# Exploring an antibody against archaeal acylphosphatase

The target is an acylphosphatase from Archaea, a small enzyme that hydrolyses acyl phosphates. Its binding site spans helices, strands and loops, mixing hydrophobic side chains with charged ones and accessible backbone.

Target sequence: MPAVKITVHGIVQGVGYRALVAEIAKQFGIKGYIENMPDGSVEILAIGKKSKIEEFLKLINVDTKHGPQVHKIDSHAEEETDSYDTFEIS

Starting antibody Fv: VH: QVQLVQSGGGLVQPGGSLRVSCAASGFDFDEHSMDWVRQAPGKGFEWVGRSNNELNDSTTEYAASVRGRFTISRHTSEDLLYLELNTVKTEDTAVYFCARAASYIFHRGERPRELDIWGQGTMVTVSS VL: DIQMTQSPSSVSASVGDRVIITCRASQGVLYLLAWYQQKPGRAPRLLIYDISNLHSGVPSRFSGRGSGTEFTLTINSLQPEDFATYYCQQGLRLPWTFGGGTKVEIK

Antibody residues carry H: for the heavy chain or L: for the light chain, and target residues have no prefix. Numbering is sequential along each chain. All structures and changes in binding described here are computed, and none has been checked by experiment. Each design is made from, and compared with, the best so far, called the incumbent.

## Design 1

L:R93, in CDR-L3, only grazes target Q27 and F28. Can L:R93->D be regarded as beneficial for engaging the target?

Prediction: No, it is detrimental, and the starting design remains the incumbent. The variant has no reliable pose. Charge reversal may be responsible, though such faint contacts explain little.

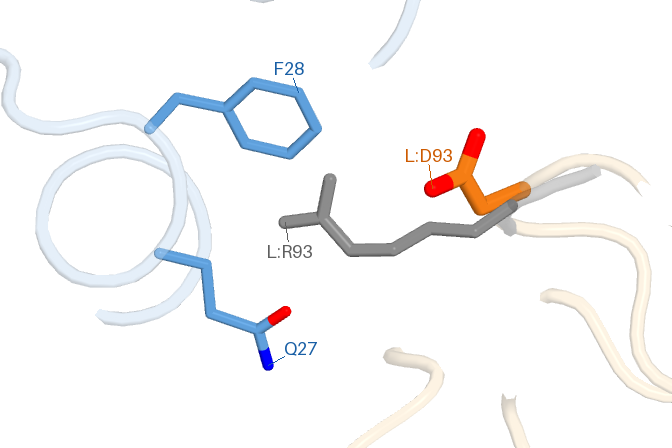
L:R93->D overlaid on the earlier pose near Q27 and F28, with the old side chain gray, the new one orange and target residues blue. The close-ups each come from a single predicted structure, whose polar contacts are dashed; the discussion ignores those that don't recur across predictions.

## Design 2

H:R113, in CDR-H3, brushes target L59, while L:L30, in CDR-L1, rests against E23 and I24. Does H:R113->I + L:L30->R push predicted affinity up or down?

Prediction: Far down, so neither replacement is kept. The antibody's placement becomes uncertain. Arginine may suit the leucine's partly hydrophobic surroundings poorly, but either change could be responsible.

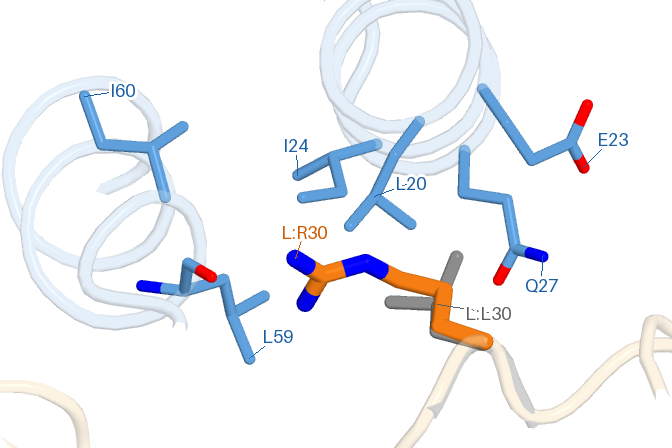
L:L30->R overlaid on the earlier pose near target L20, E23, I24 and L59.

## Design 3

L:N53, in CDR-L2, hydrogen-bonds to the backbone of target D63 and K65. Is L:N53->H expected to be affinity-enhancing, affinity-reducing or neutral?

Prediction: Strongly affinity-reducing, and the incumbent stays. No dependable complex emerges. Backbone hydrogen bonds demand precise geometry, which a histidine ring probably cannot reproduce in place of the small amide.

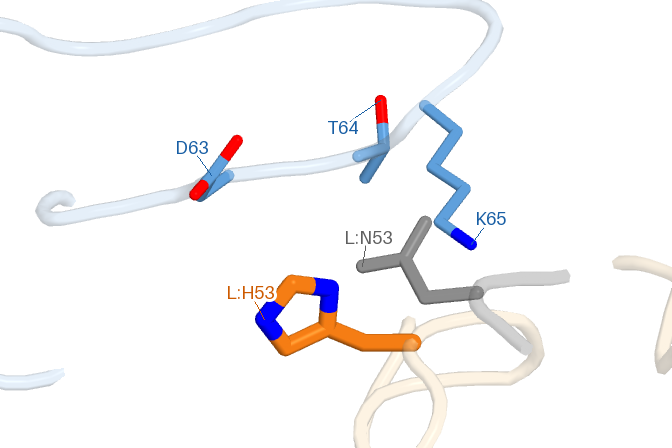
L:N53->H beside target D63, T64 and K65.

## Design 4

L:N53 therefore still holds the backbone of target D63 and K65. Up, down or flat: how does L:N53->K affect modelled binding?

Prediction: Sharply down, with no convincing pose, so asparagine stays. Both lysine and histidine can donate hydrogen bonds, which suggests that the amide's particular reach and shape matter here.

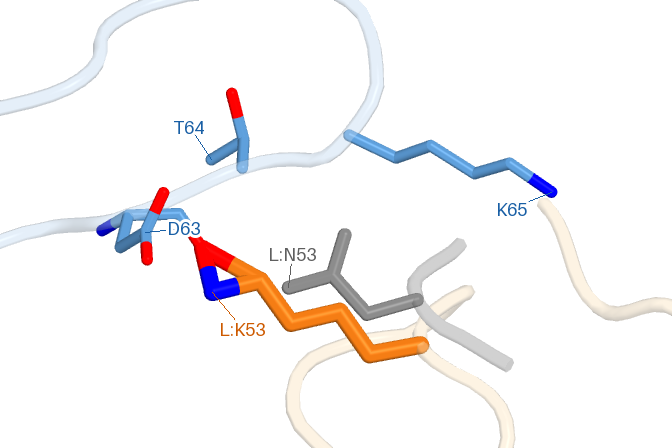
L:N53->K beside target D63, T64 and K65.

## Design 5

H:G109, in CDR-H3, makes only glancing contact with target N61. Is H:G109->Y beneficial for engaging the target?

Prediction: Yes, and this design becomes the incumbent. The tyrosine lies against L57, K58 and I73, hydrogen-bonds to S75, and bonds to N61 through its own backbone. Elsewhere, L:R93 settles against F28. The ring seems to cover a largely nonpolar patch that glycine leaves vacant.

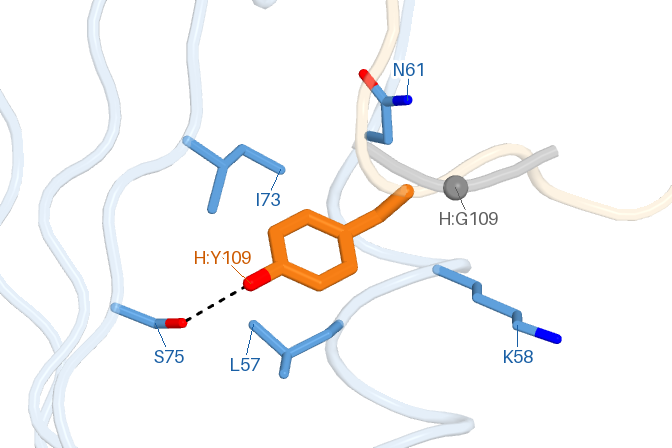
H:G109->Y among target L57, K58, N61, I73 and S75.

## Design 6

H:Y109 now covers target L57, K58 and I73. L:Y31, in CDR-L1, contacts L20 and V62 and hydrogen-bonds to the L59 backbone. Which way does H:Y109->V + L:Y31->V move predicted affinity?

Prediction: Steeply down, and both tyrosines are retained. The variant cannot be placed with confidence. Valine probably lacks the reach and hydroxyl these contacts need, although the two losses cannot be separated.

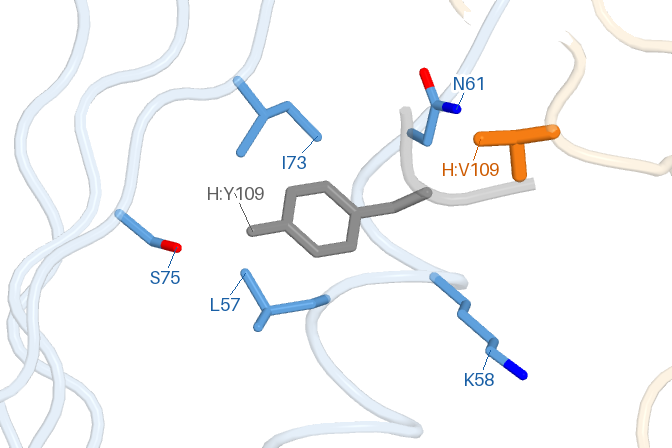
H:Y109->V overlaid on the earlier pose near target L57, K58, I73 and S75.

## Design 7

H:H107, in CDR-H3, leans on target N61 and hydrogen-bonds to it. L:R93 touches F28 but sits near the similarly charged K52. Should H:H107->G + L:R93->K be classed as enhancing, reducing or neutral for computed affinity?

Prediction: Greatly reducing, so the incumbent stands. Neither new residue keeps a consistent target contact. Glycine may loosen the loop, and lysine retains the positive charge while giving up F28. Either could account for the decline.

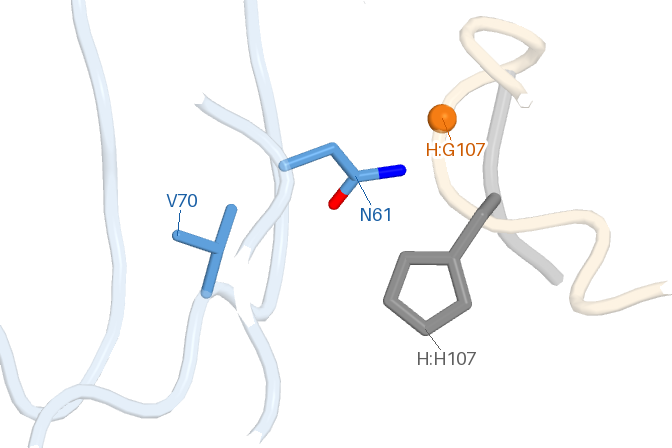
H:H107->G near target N61 and V70.

## Design 8

H:F106, in CDR-H3, has no persistent contact with the target. Is modelled binding up, down or flat with H:F106->P?

Prediction: Down, and phenylalanine stays. Proline makes no lasting contact either, and neighbouring H:H107 loses its packing against N61. Proline's constrained backbone may reshape the loop, disturbing the interface indirectly.

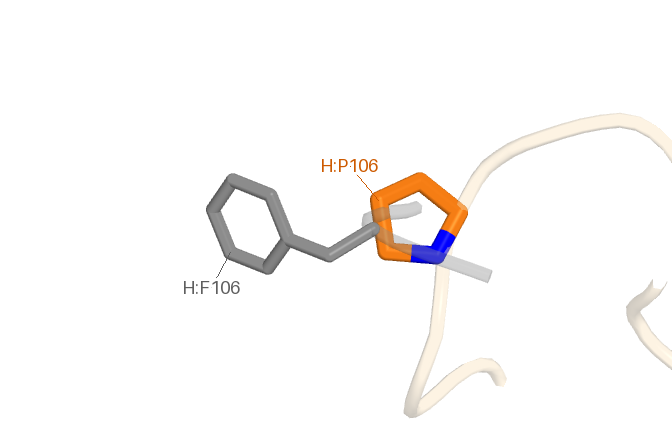
H:F106->P, with the old binder overlaid on the new pose and no target residue close enough to draw.

## Design 9

L:Y31 sits against target L20 and V62 and bonds to the L59 backbone. Can L:Y31->H be considered helpful for engaging the target?

Prediction: No, it is highly detrimental and is discarded. No trustworthy binding arrangement appears. Histidine is aromatic but shorter and more polar, so it probably cannot provide both the packing and the hydrogen bond.

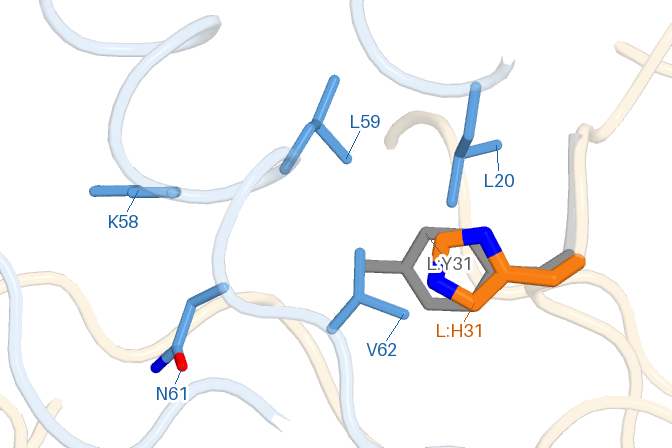
L:Y31->H near target L20, L59 and V62.

## Design 10

H:E114, in CDR-H3, makes no sustained target contact. Would H:E114->A raise or lower predicted affinity?

Prediction: Raise it, giving a new incumbent. Alanine makes no stable contact itself, but its loop engages differently. H:R111 trades a hydrogen bond to the N61 backbone for a salt bridge with E55 and packing against L59, while H:I105 meets N61. L:N53 loses its bond to the K65 backbone. Removing a nearby negative charge may free H:R111 to pair with the target.

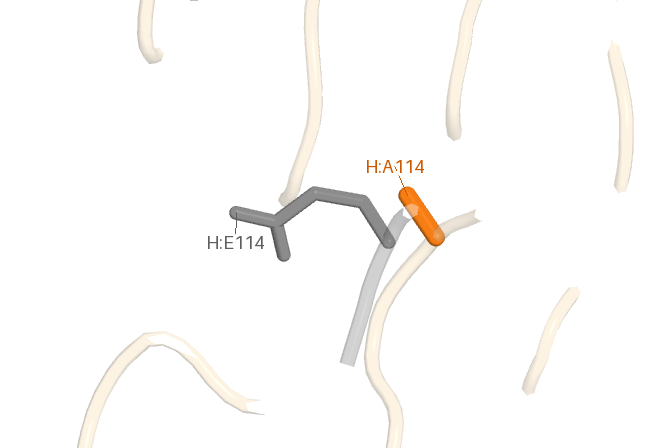
H:E114->A, with no target residue close enough to draw.

## Design 11

H:Y109 covers target L57, K58 and I73, while H:R111 pairs with E55 and lies along K58 and L59. Is H:Y109->G + H:R111->I expected to enhance affinity, reduce it or leave it unchanged?

Prediction: Reduce it severely, so the incumbent holds. The pose becomes unreliable. The pair undoes the favorable tyrosine replacement and removes a salt bridge, and both losses plausibly contribute.

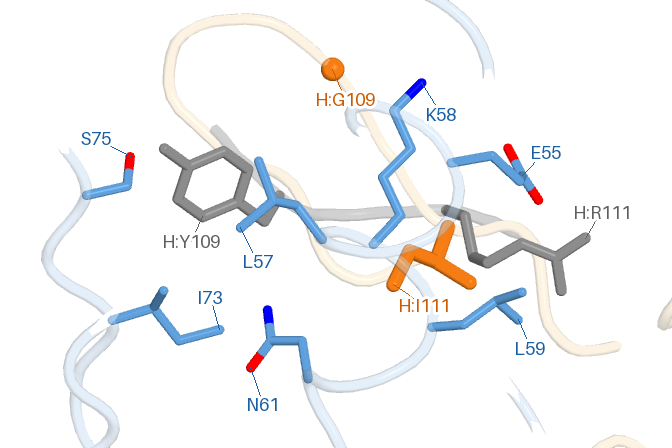
H:Y109->G + H:R111->I overlaid on the earlier pose near target E55, L57, K58, L59 and I73.

## Design 12

L:G28, in CDR-L1, skims target Q27, and L:L92, in CDR-L3, nestles against F28 and L59. Up, down or flat: where does L:G28->V + L:L92->D take computed binding?

Prediction: Far down, with no well-defined complex, and both replacements are dropped. Placing a carboxylate against hydrophobic side chains is a likely cost, though valine may also contribute.

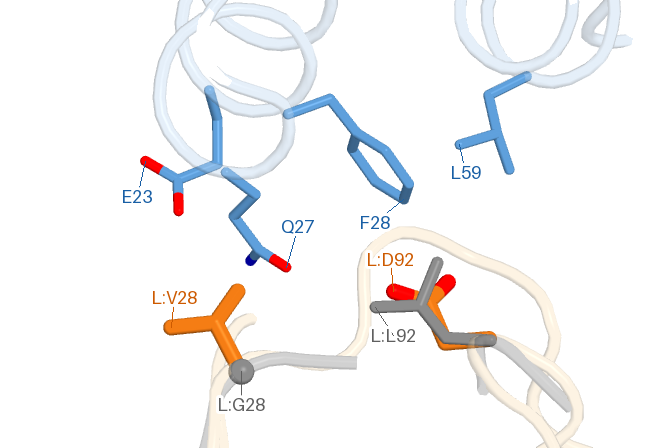
L:G28->V + L:L92->D overlaid on the earlier pose near target E23, Q27, F28 and L59.

## Design 13

H:R111 forms a salt bridge with target E55 and rests along K58 and L59. Does H:R111->L benefit engagement of the target?

Prediction: No, it is very detrimental, and arginine stays. The antibody finds no assured position. Leucine offers hydrophobic surface but cannot pair with E55, suggesting that charge and reach matter here.

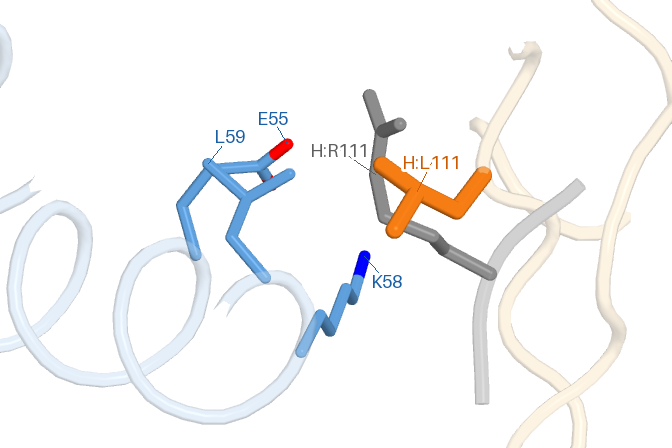
H:R111->L beside target E55, K58 and L59.

## Design 14

H:Y104, in CDR-H3, has no regular target contact, and L:G28 only just reaches Q27. Does H:Y104->N + L:G28->N send predicted affinity up or down?

Prediction: Up, and both replacements enter the incumbent. L:N28 presses against E23 and hydrogen-bonds to Q27 through its own backbone, while H:N104 makes no lasting contact. L:S52 and L:N53 gain bonds to the K65 backbone, and H:I105 loses its packing against N61. The light-chain contacts offer a plausible explanation, but neither replacement is tested alone.

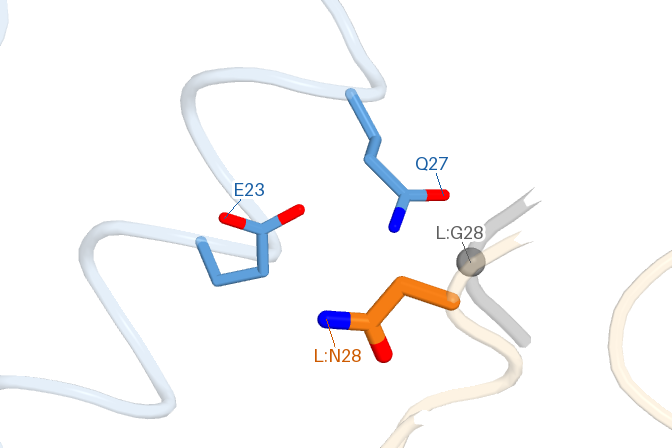
L:G28->N beside target E23 and Q27.

## Design 15

L:Y31 now fits against target L20, L59 and V62, still bonding to the L59 backbone. Is L:Y31->D enhancing, reducing or neutral for modelled affinity?

Prediction: Strongly reducing, so tyrosine remains. No credible pose results. Aspartate removes the ring and brings charge to a hydrophobic patch, where shedding its water is probably costly.

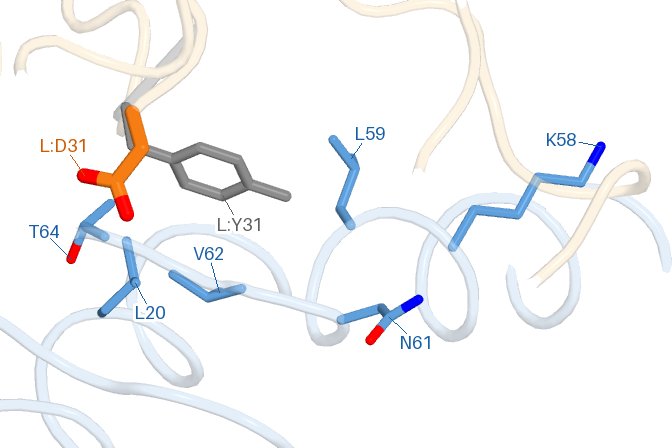
L:Y31->D overlaid on the earlier pose near target L20, L59 and V62.

## Design 16

H:Y109 rests on target L57 and I73, with hydrogen bonds to S75 and, through its backbone, N61. Does H:Y109->R leave expected binding up, down or flat?

Prediction: Down, and the incumbent is unchanged. Arginine's only contact is a hydrogen bond from its backbone to K58. A flexible, charged chain apparently covers this patch less well than the aromatic ring.

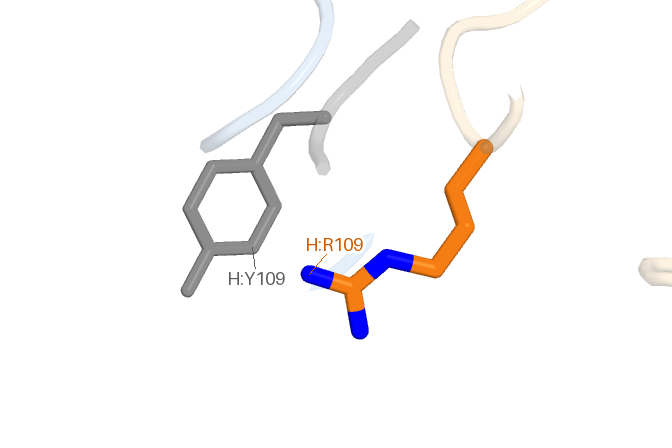
H:Y109->R, with the old binder overlaid on the new pose and no target residue close enough to draw.

## Design 17

L:Y31 retains its contacts with target L20, L59 and V62. Can L:Y31->H be regarded as beneficial in the present incumbent?

Prediction: No, it is again highly detrimental and is not kept. The pose is once more uncertain, suggesting that gains elsewhere cannot make up for losing this tyrosine.

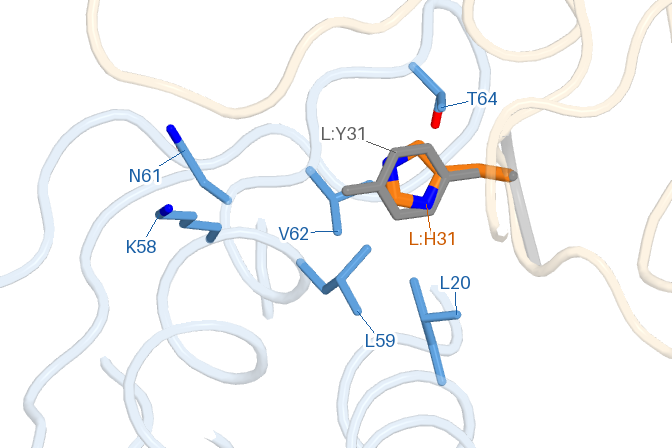
L:Y31->H overlaid on the earlier pose near target L20, L59 and V62.

## The resulting antibody

Design 14 is the best overall and is predicted to bind far better than the start. It carries H:Y104->N + H:G109->Y + H:E114->A + L:G28->N, and its interface is modelled with confidence.

Final sequence: VH: QVQLVQSGGGLVQPGGSLRVSCAASGFDFDEHSMDWVRQAPGKGFEWVGRSNNELNDSTTEYAASVRGRFTISRHTSEDLLYLELNTVKTEDTAVYFCARAASNIFHRYERPRALDIWGQGTMVTVSS VL: DIQMTQSPSSVSASVGDRVIITCRASQNVLYLLAWYQQKPGRAPRLLIYDISNLHSGVPSRFSGRGSGTEFTLTINSLQPEDFATYYCQQGLRLPWTFGGGTKVEIK

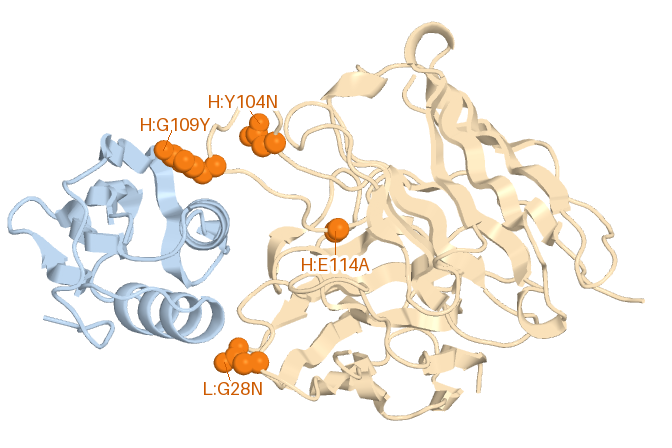
The whole final complex, with the target pale blue, the binder pale orange and side chains that differ from the start as orange spheres.

## What does this target want from a binder?

The predictions favor tyrosines that combine packing with hydrogen bonding: H:Y109 at target L57, I73 and S75, and L:Y31 at L20, L59 and V62. Leucines L:L30 and L:L92 extend the hydrophobic coverage to I24 and F28, although each is replaced only alongside another change.

Around this core, they favor a long, positive side chain at H:R111 to pair with E55, and a small amide at L:N53 for the backbone of D63 and K65. L:N28 and L:R93 engage Q27, H:E110 and H:R113 bond to N61, H:N56 reaches K58, and L:S52 bonds to the K65 backbone. Away from direct contact, alanine is preferred to glutamate at H:114.

The predictions argue against shrinking either tyrosine, putting charge into the hydrophobic contacts, swapping L:N53 for histidine or lysine, or removing the positive charge at H:R111 or L:R93. In CDR-H3, they also disfavor proline at H:106 and, less certainly, glycine at H:107.